# Side-chain swaps in a minibinder for a lipocalin-like protein

The target is a lipocalin-like domain-containing protein from Chitinophagaceae, possibly just one domain of it.

Target sequence: MALAVSTIFAFCSKSNDTNNSYSGKWELRITDNGSTGYKEHAEGNGNKFLISDDSLYCFANHKLQYTRAFTLVKDTLRGYGEDRLADKLVSDDDYLSTHFFEVSNNNLTVYTGIPAADGGKAVYVRIN

Starting binder: NSDEVRVNQLIFLLKVTLRFAAKKKGMSGATAKEIIRKLKERGASPDEILEVKNEVMDEYGVTDDEFLEIAAEYRKEVAAAQ

Predicted starting complex, target first:
């Protein structure tokens, strides 16, 4: 009897997997912006996002820099190829609310701003 | 205000981190209490609290997976407090 109830609760806690594609450990591999250009970053560089369902933990050079609660809403990503729907980050930090996230395979791409103003792109890979 | 809320959130995350270090990494309870006392006494900023948290994680070898465990426990405790 109790095991069945526990199983139901575990199943229910997994019922909303839309954020699971972002959850995990992500390490920087590529930055590309108009002013500094294309750069590759070595494995083990310590520039990481650790992402839970609704929390973002940003590391620079192996040091935690900030934590933020966030949600994702669909909005139009403009200026980075074809205009398309993508996940826009919504948080209490105005700068982070300019970011769009895309996950494809084991890559997380973060778009910031627009290319003409001060925008950029960063590609992270999922790590173990 | 938003700064005070952020300080309180970071102190709470640090407390969960210290509890993890005490339980799993050999930190003494006295050390954990002293860390919190010093931060409160000096009125530490969010950046200062993060610096201390980073020092604790480095000194006690907290891995990325362990950090995610700490973060999950923090979120569970925050949810339970509401």
């Amino acid at each position: 009897m109790a095991l069945a109830v526990s199983t139901i609760f575990a199943f229910c806690s997994k019922s909303n997997d839309t954020n699971n594609s972002y959850s995990g450990k992500w390490e920087l591999r590529i930055t590309d912006n108009g002013s500094t250009g294309y750069k590759e970053h070595a494995e083990g560089n310590g520039n990481k996002f650790l992402i839970s369902d609704d929390s973002l933990y940003c590391f620079a050079n192996h040091k935690l820099q900030y934590t933020r609660a966030f949600t994702l809403v669909k909005d139009t990503l403009r200026g980075y190829g074809e205009d398309r729907l993508a996940d826009k980050l919504v948080s209490d930090d105005d700068y982070l609310s300019t970011h769009f996230f895309e996950v494809s395979n084991n890559n997380l791409t973060v778009y910031t701003g627009i290319p003409a103003a001060d925008g950029g792109k960063a590609v992270y890979v999922r790590i173990n | 205000n938003s700064d005070e809320v952020r300080v309180n959130q970071l102190i709470f995350l640090l407390k969960v981190t210290l509890r993890f270090a005490a339980k799993k990494k050999g930190m003494s309870g006295a050390t954990a209490k002293e860390i919190i006392r010093k931060l409160k006494e000096r009125g530490a900023s969010p950046d200062e609290i993060l610096e201390v948290k980073n020092e604790v994680m480095d000194e006690y070898g907290v891995t990325d997976d362990e950090f995610l465990e700490i973060a999950a426990e923090y979120r569970k405790e925050v949810a339970a407090a509401q």

All structures and binding outcomes here are computed predictions, not measurements.

## Helix 4 and the target's strands

Predicted binding strength for the Leu50Ile + Met57Phe + Ala71Tyr mutant is far lower than for the starting design. Originally, binder Leu50 rests on target Leu64, binder Met57 grazes target Phe59, and binder Ala71 sits against target Tyr57. The mutant has no reliable placement on the target. A tyrosine may be too bulky where an alanine already reaches the target's ring, but the three swaps cannot be separated.

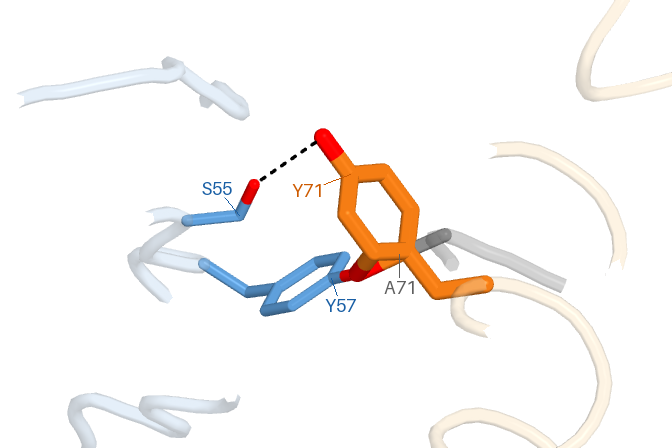
Ala71Tyr near target Ser55 and Tyr57, with the old side chain gray, the new one orange and target residues blue. The close-ups each come from a single predicted structure, whose polar contacts are dashed; the discussion ignores those that don't recur across predictions.

Introducing Arg6Tyr + Leu50Ile + Arg75Tyr into the starting binder sharply lowers its predicted affinity, again leaving its position uncertain. Binder Arg75, on helix 4, normally forms a salt bridge with target Asp54 and a hydrogen bond to target Ser55, and tyrosine cannot supply that charge. Removing binder Arg6 should ease repulsion from target Arg68, but no net benefit shows.

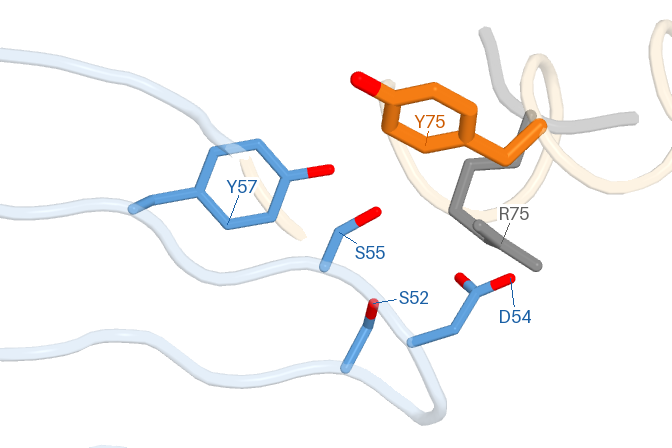
Arg75Tyr laid onto the earlier design's pose, with target Ser52, Asp54, Ser55 and Tyr57.

## Around target Lys63 and Lys48

With Val5Lys + Glu41Ala + Asp58Glu applied, predicted binding is enhanced, and this becomes the best design so far. Binder Asp58, on helix 3, only brushes target Lys63, whereas glutamate, one methylene longer, forms a salt bridge with it. Binder positions 5 and 41 make no lasting contact before or after, so the added reach is the likeliest explanation, though it is not isolated.

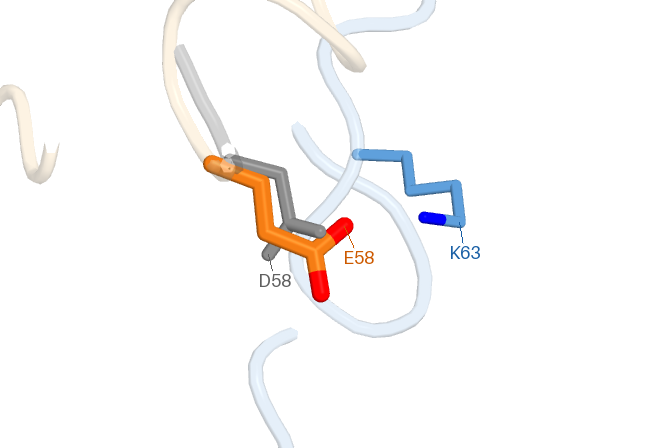
Asp58Glu beside target Lys63.

For Glu58Asp + Asp64Gln, the model expects binding to fall steeply below the best design so far. The first swap takes back the reach to target Lys63. The second neutralizes binder Asp64, which pairs with target Lys48 and lies against target Leu50. No dependable complex emerges. Since the starting design docks with Asp58, suspicion falls mainly on the change at binder position 64.

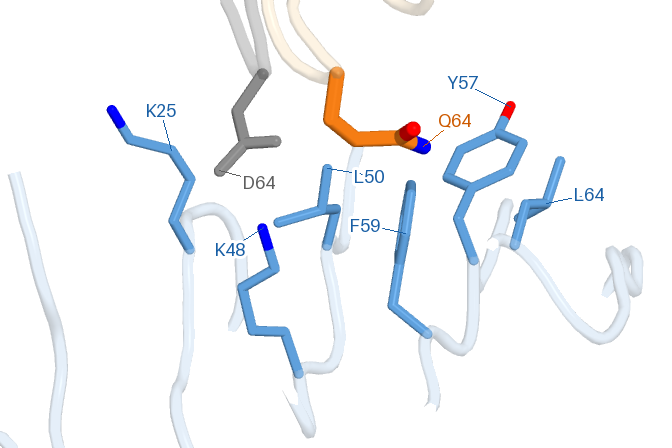
Asp64Gln laid onto the earlier design's pose, with target Lys25, Lys48, Leu50, Tyr57, Phe59 and Leu64.

## Helices 1 and 3

The Ser2Leu + Leu50Ile mutant is predicted to bind far better than the best design so far, and takes its place. Binder Ile50 covers target Leu64 as leucine did, and Leu2 just reaches target Asp92, where serine had no regular partner. The bigger change is nearby on helix 1: binder Lys5 and Arg6 both gain salt bridges to target Asp92, and Arg6 settles against target Arg68. Better seating of this helix may explain the gain. Evidently Ile50, present in the first two mutants, is compatible with a good interface.

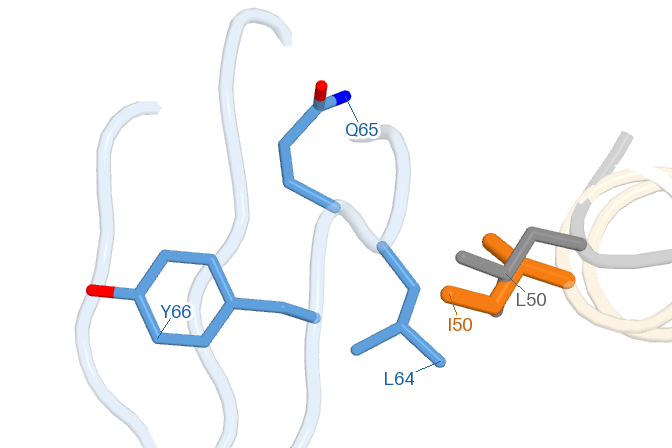
Leu50Ile with target Leu64, Gln65 and Tyr66.

Binding strength for Lys23Glu + Ser28Asp + Met57Leu is predicted to be far lower than for the best design so far. Binder positions 23 and 28 stay out of the interface, and Leu57 gives up methionine's light touch on target Leu64. Binder Arg6 also loses its hold on target Asp92 and Arg68, although Arg75 gains packing on target Asp54. The local changes do little to explain so large a drop.

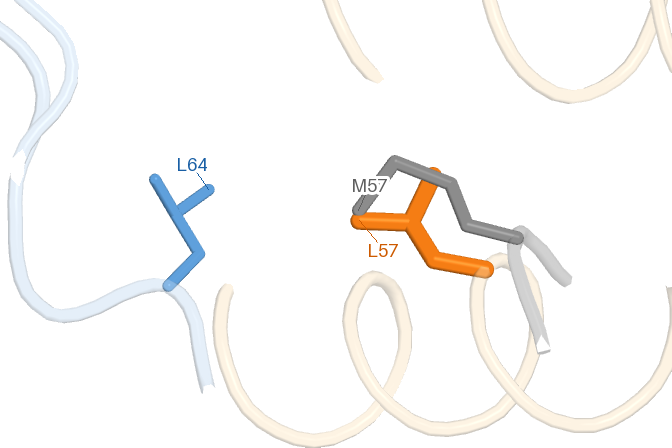
Met57Leu near target Leu64.

Introducing Pro46Ala + Lys53Ile + Glu59Lys raises predicted affinity, and all three swaps are carried forward. The contacts do not say why. Binder Ile53 touches target Leu64 less than the lysine did, binder positions 46 and 59 have no steady partner, and binder Phe67 loses its packing on target Leu50 and Leu64. All three swaps lie in helix 3, so an effect on the helix itself is possible.

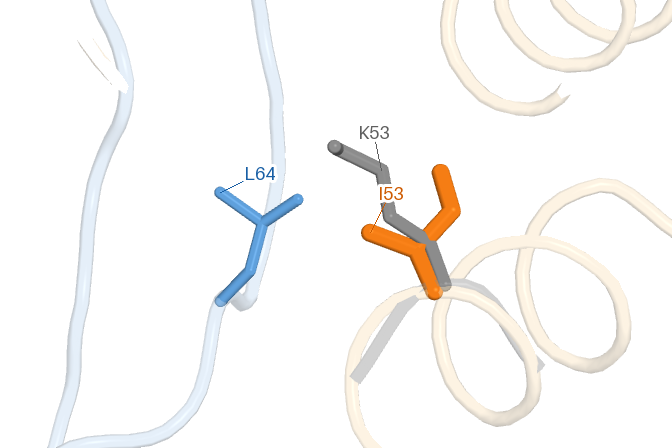
Lys53Ile near target Leu64.

## Around target Lys25, Lys48 and Leu50

With Ile50Ala + Asp64Tyr applied, predicted binding is greatly reduced, and the binder finds no convincing position. Binder Ile50 had been covering target Leu64 and Gln65, which alanine is probably too short to do. A neutral, bulky tyrosine at binder position 64 cannot form the salt bridge to target Lys48. Either swap could account for the drop.

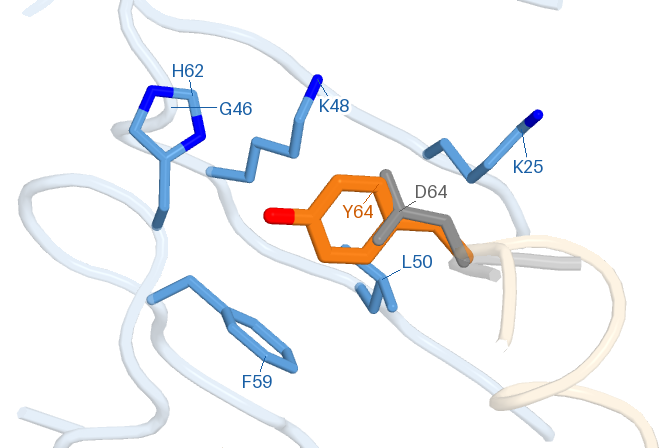
Asp64Tyr with target Lys25, Gly46, Lys48, Leu50, Phe59 and His62.

For Leu10His + Ile53Val + Asp64Glu, the model expects binding to fall. Binder Glu64 keeps the salt bridge to target Lys48 but leans on that lysine instead of target Leu50. Binder His10 skims target Tyr66, Thr67 and Arg68, where leucine skimmed only Thr67, and binder Val53 remains marginal at target Leu64. Binder Leu2 loses the packing it had on target Asp92. Keeping the charge at binder position 64 is not enough in this combination.

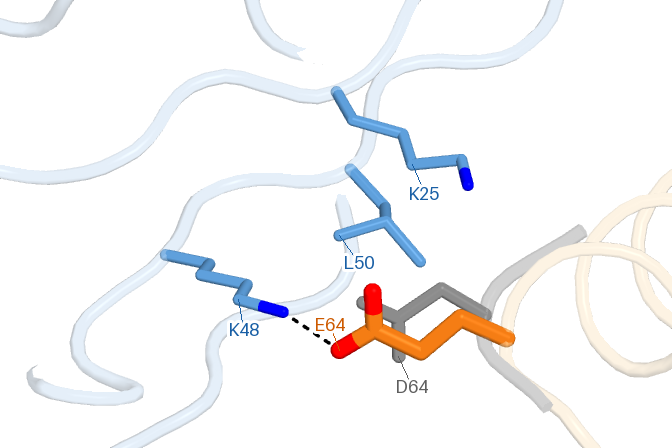
Asp64Glu with target Lys25, Lys48 and Leu50.

The Ile50Ala + Asp65Arg + Leu68Glu mutant likely binds far worse than the best design so far, and cannot be placed with confidence. Binder Asp65 normally pairs with target Lys25, so arginine turns an attraction into a probable repulsion. Binder Leu68 lies across target Lys25 and Leu50, a greasy contact ill suited to a carboxylate. With Ala50 also shrinking the cover over target Leu64, there are three plausible causes.

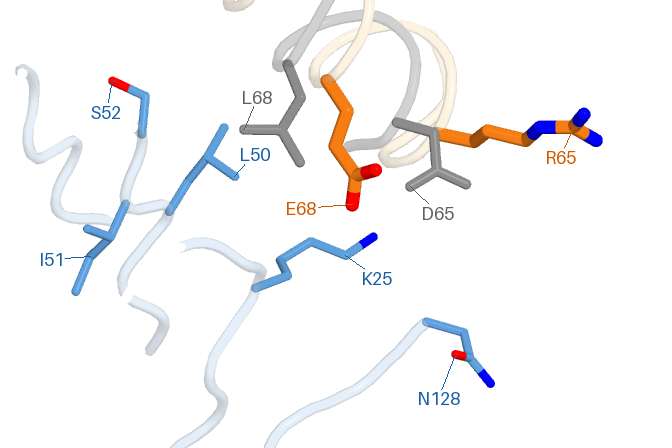
Leu68Glu and Asp65Arg with target Lys25, Leu50, Ile51, Ser52 and Asn128.

## The target's Asp92 loop and Leu64 strand

Predicted binding strength for Leu2Arg + Asn54Met is far below that of the best design so far. Binder Met54 still lies on target Lys63 and Leu64, but cannot make asparagine's hydrogen bond to the Leu64 backbone. Binder Arg2 merely grazes target Asp92 and Asp94 despite its complementary charge, and Arg6 loses its contacts with target Asp92 and Arg68. Both helices give something up.

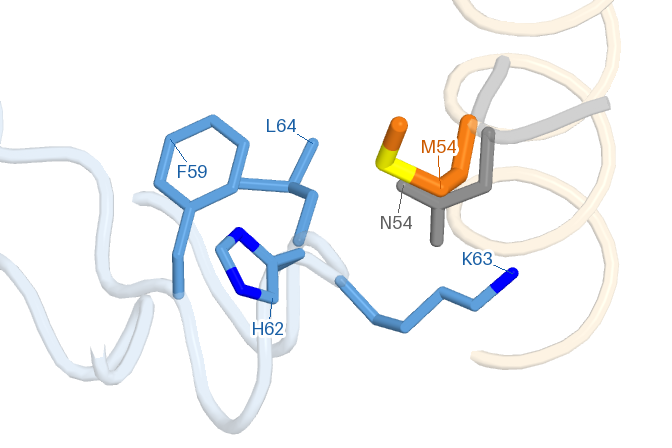
Asn54Met with target Phe59, His62, Lys63 and Leu64.

Introducing Arg6Asp + Phe67Tyr lowers predicted affinity by a wide margin. Binder Asp6 gains a salt bridge to target Arg68, but now faces target Asp92 with a like charge where arginine paired with it. Binder Tyr67 meets target Tyr57 and Phe59 just as phenylalanine did. The Asp92 pairing may matter more than relieving the arginine repulsion, although a cost from the added hydroxyl cannot be excluded.

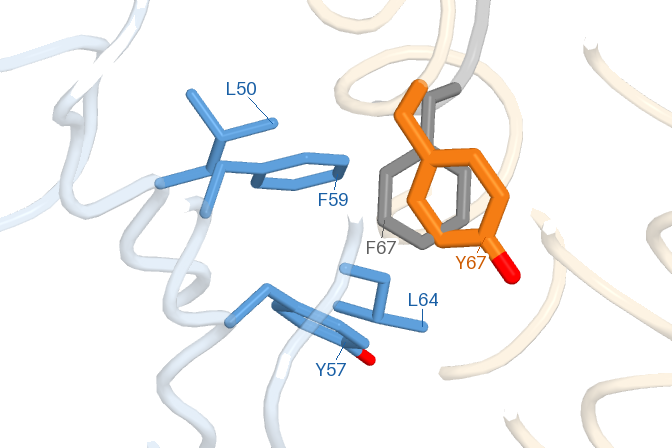
Phe67Tyr with target Leu50, Tyr57, Phe59 and Leu64.

With Arg6Lys + Glu58Trp + Leu68Gln applied, binding is presumably much reduced. Binder Lys6 trades target Asp92 and Arg68 for a salt bridge to target Asp93 and hydrogen bonds to target Thr67. Binder Trp58 loses the bridge to target Lys63 and finds nothing in its place. Binder Gln68 only skirts target Gly24 and Lys25, abandoning leucine's packing on target Leu50. Lysine's new bonds apparently do not offset these losses.

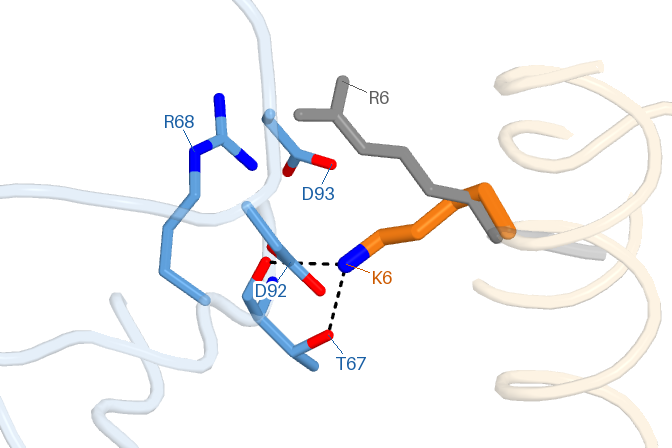
Arg6Lys with target Thr67, Arg68, Asp92 and Asp93.

For Leu13Met + Ile50Phe, the model expects binding to fall. Binder Phe50 extends isoleucine's footprint on target Leu64 and Gln65 to Tyr66, while binder Met13 keeps a faint contact with target Thr67 and loses one with target Tyr57. Meanwhile binder Leu2 and Arg6 lose their packing on target Asp92 and Arg68, respectively. The broader contact on helix 3 may come at the expense of helix 1.

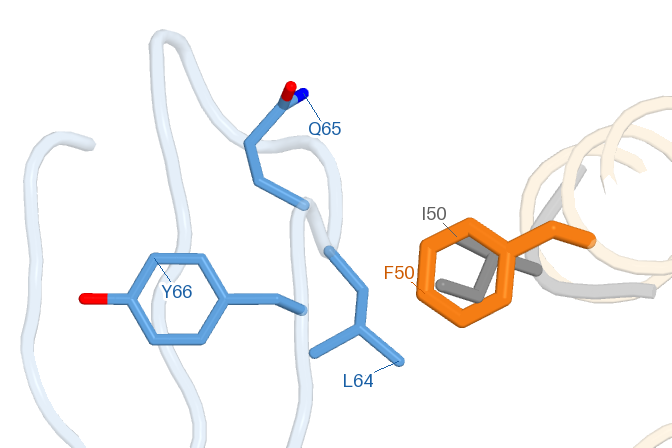
Ile50Phe with target Leu64, Gln65 and Tyr66.

## Across target Tyr57, Phe59 and Leu64

The Lys23Glu + Ile36Val + Ala72Pro mutant is predicted to bind about as well as the best design so far, which is kept. Binder positions 23 and 36 remain outside the interface. Proline often disrupts a helix, yet binder Pro72 keeps alanine's light touch on target Ser52 and adds one on target Tyr57. Binder Leu68 shifts from target Lys25 toward Ser52, and binder Met57 and Tyr74 gain packing on target Phe59 and Tyr57, respectively. Tolerance of Lys23Glu here suggests that it did not cause the earlier drop by itself.

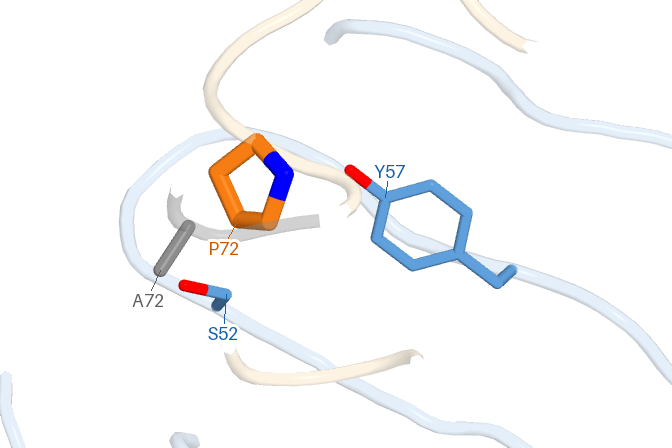
Ala72Pro with target Ser52 and Tyr57.

Binding strength for Leu10Ile + Ile50Met + Asp64Glu is predicted to be far lower than for the best design so far. Binder Ile10 grazes target Thr67 as leucine did, binder Met50 keeps target Leu64 but exchanges Gln65 for Tyr66, and binder Glu64 retains both target Lys48 and Leu50. These contacts hardly explain the loss, though both mutants carrying Glu64 have now scored worse in prediction.

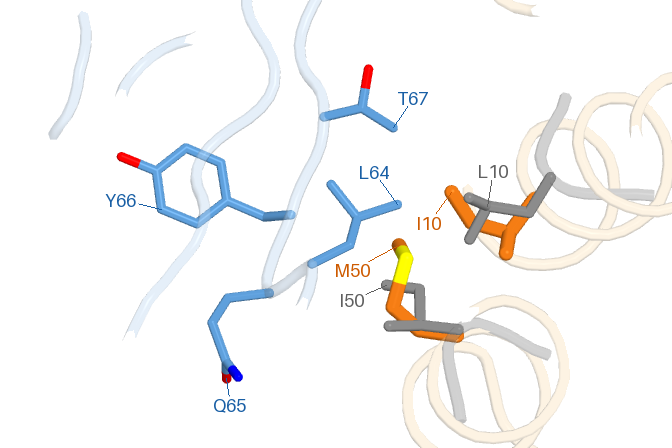
Ile50Met and Leu10Ile with target Leu64, Gln65, Tyr66 and Thr67.

Introducing Ile50Leu + Met57Phe leaves predicted affinity about level, and neither swap is adopted. Binder Leu50 covers target Leu64 and Gln65 just as isoleucine does. Binder Phe57 lies firmly on target Leu64, which methionine only brushed, while binder Leu2 loosens from target Asp92. In hindsight, this points toward Ser2Leu for the earlier large gain and Ala71Tyr for the first mutant's drop, although the backgrounds differ.

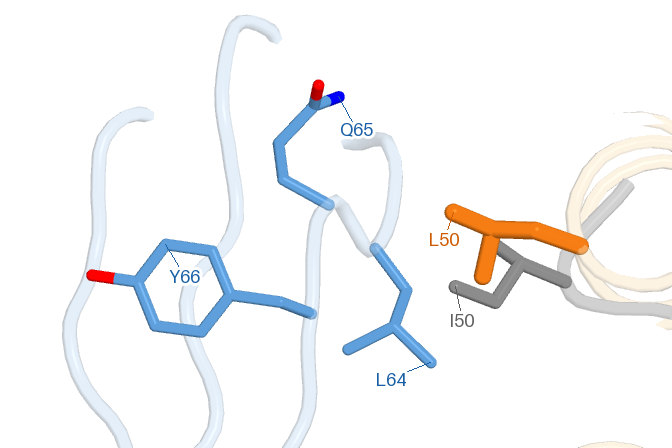
Ile50Leu with target Leu64, Gln65 and Tyr66.

With Leu2Ile + Ile53Pro + Ala71Val applied, predicted binding is greatly reduced. Binder Ile2 has a lighter hold on target Asp92 than leucine, binder Pro53 loses the slight contact with target Leu64, and binder Val71 still meets target Tyr57. Proline may distort helix 3, which carries Ile50 and Asn54, or branched valine may sit poorly in helix 4. The contacts do not decide between these.

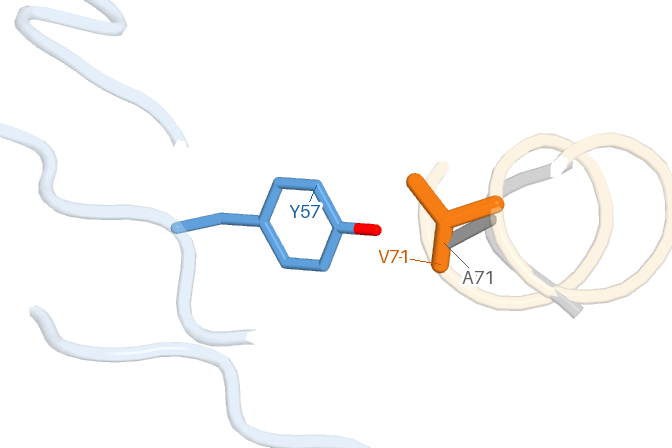
Ala71Val beside target Tyr57.

For Asn54Gln + Asp64Leu, the model expects binding to fall. Binder Gln54 preserves the hydrogen bond to the target Leu64 backbone and stays on target Lys63, but no longer packs against Leu64. Binder Leu64 spreads over target Lys48, Leu50 and Phe59, at the price of the Lys48 salt bridge. The added hydrophobic contact seems not to repay what the two swaps remove.

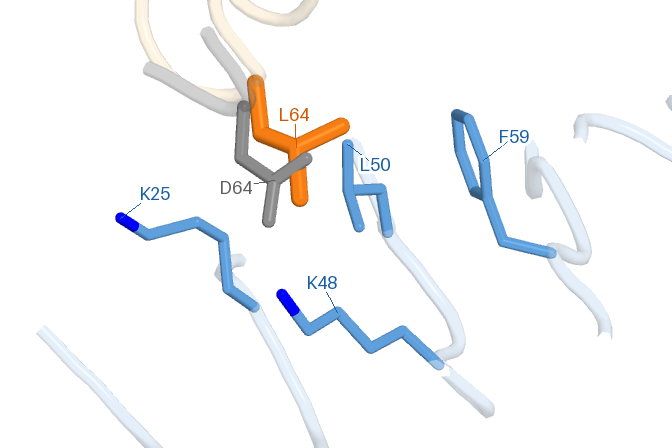
Asp64Leu with target Lys25, Lys48, Leu50 and Phe59.

## The whole interface

The overall best design carries Ser2Leu + Val5Lys + Glu41Ala + Pro46Ala + Leu50Ile + Lys53Ile + Asp58Glu + Glu59Lys. It is predicted to bind far better than the start, with a confidently modelled interface.

Final binder: NLDEKRVNQLIFLLKVTLRFAAKKKGMSGATAKEIIRKLKARGASADEIIEVINEVMEKYGVTDDEFLEIAAEYRKEVAAAQ

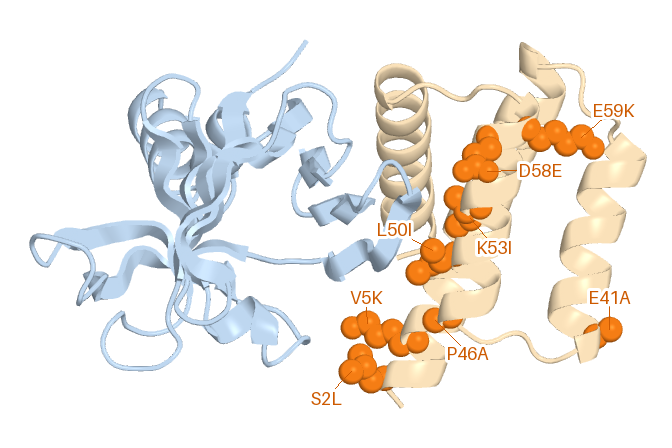
The final complex, with the target pale blue, the binder pale orange and side chains that differ from the start as orange spheres.

Since every mutant combines swaps, preferences at single positions are inferences. The predictions favor a hydrophobic center: isoleucine or leucine at binder position 50 over target Leu64 and Gln65, binder Phe67 on target Tyr57 and Phe59, binder Leu68 on target Lys25 and Leu50, and a small binder Ala71 against target Tyr57. Binder Asn54 adds both packing and a hydrogen bond to the target Leu64 backbone.

Around this center, they favor matched charges of suitable length. Binder Glu58, Asp64 and Asp65 meet target Lys63, Lys48 and Lys25, respectively, and binder Arg75 meets target Asp54. On helix 1, binder Leu2, Lys5 and Arg6 gather at target Asp92.

The predictions argue against removing or reversing those charges, and against replacing binder Asp64 even with glutamate. Also disfavored are mutants with alanine, methionine or phenylalanine at binder position 50, a polar residue at 68, a larger one at 71, or proline at 53. Extra contact alone is a poor guide, since several mutants gain packing and still lose predicted affinity.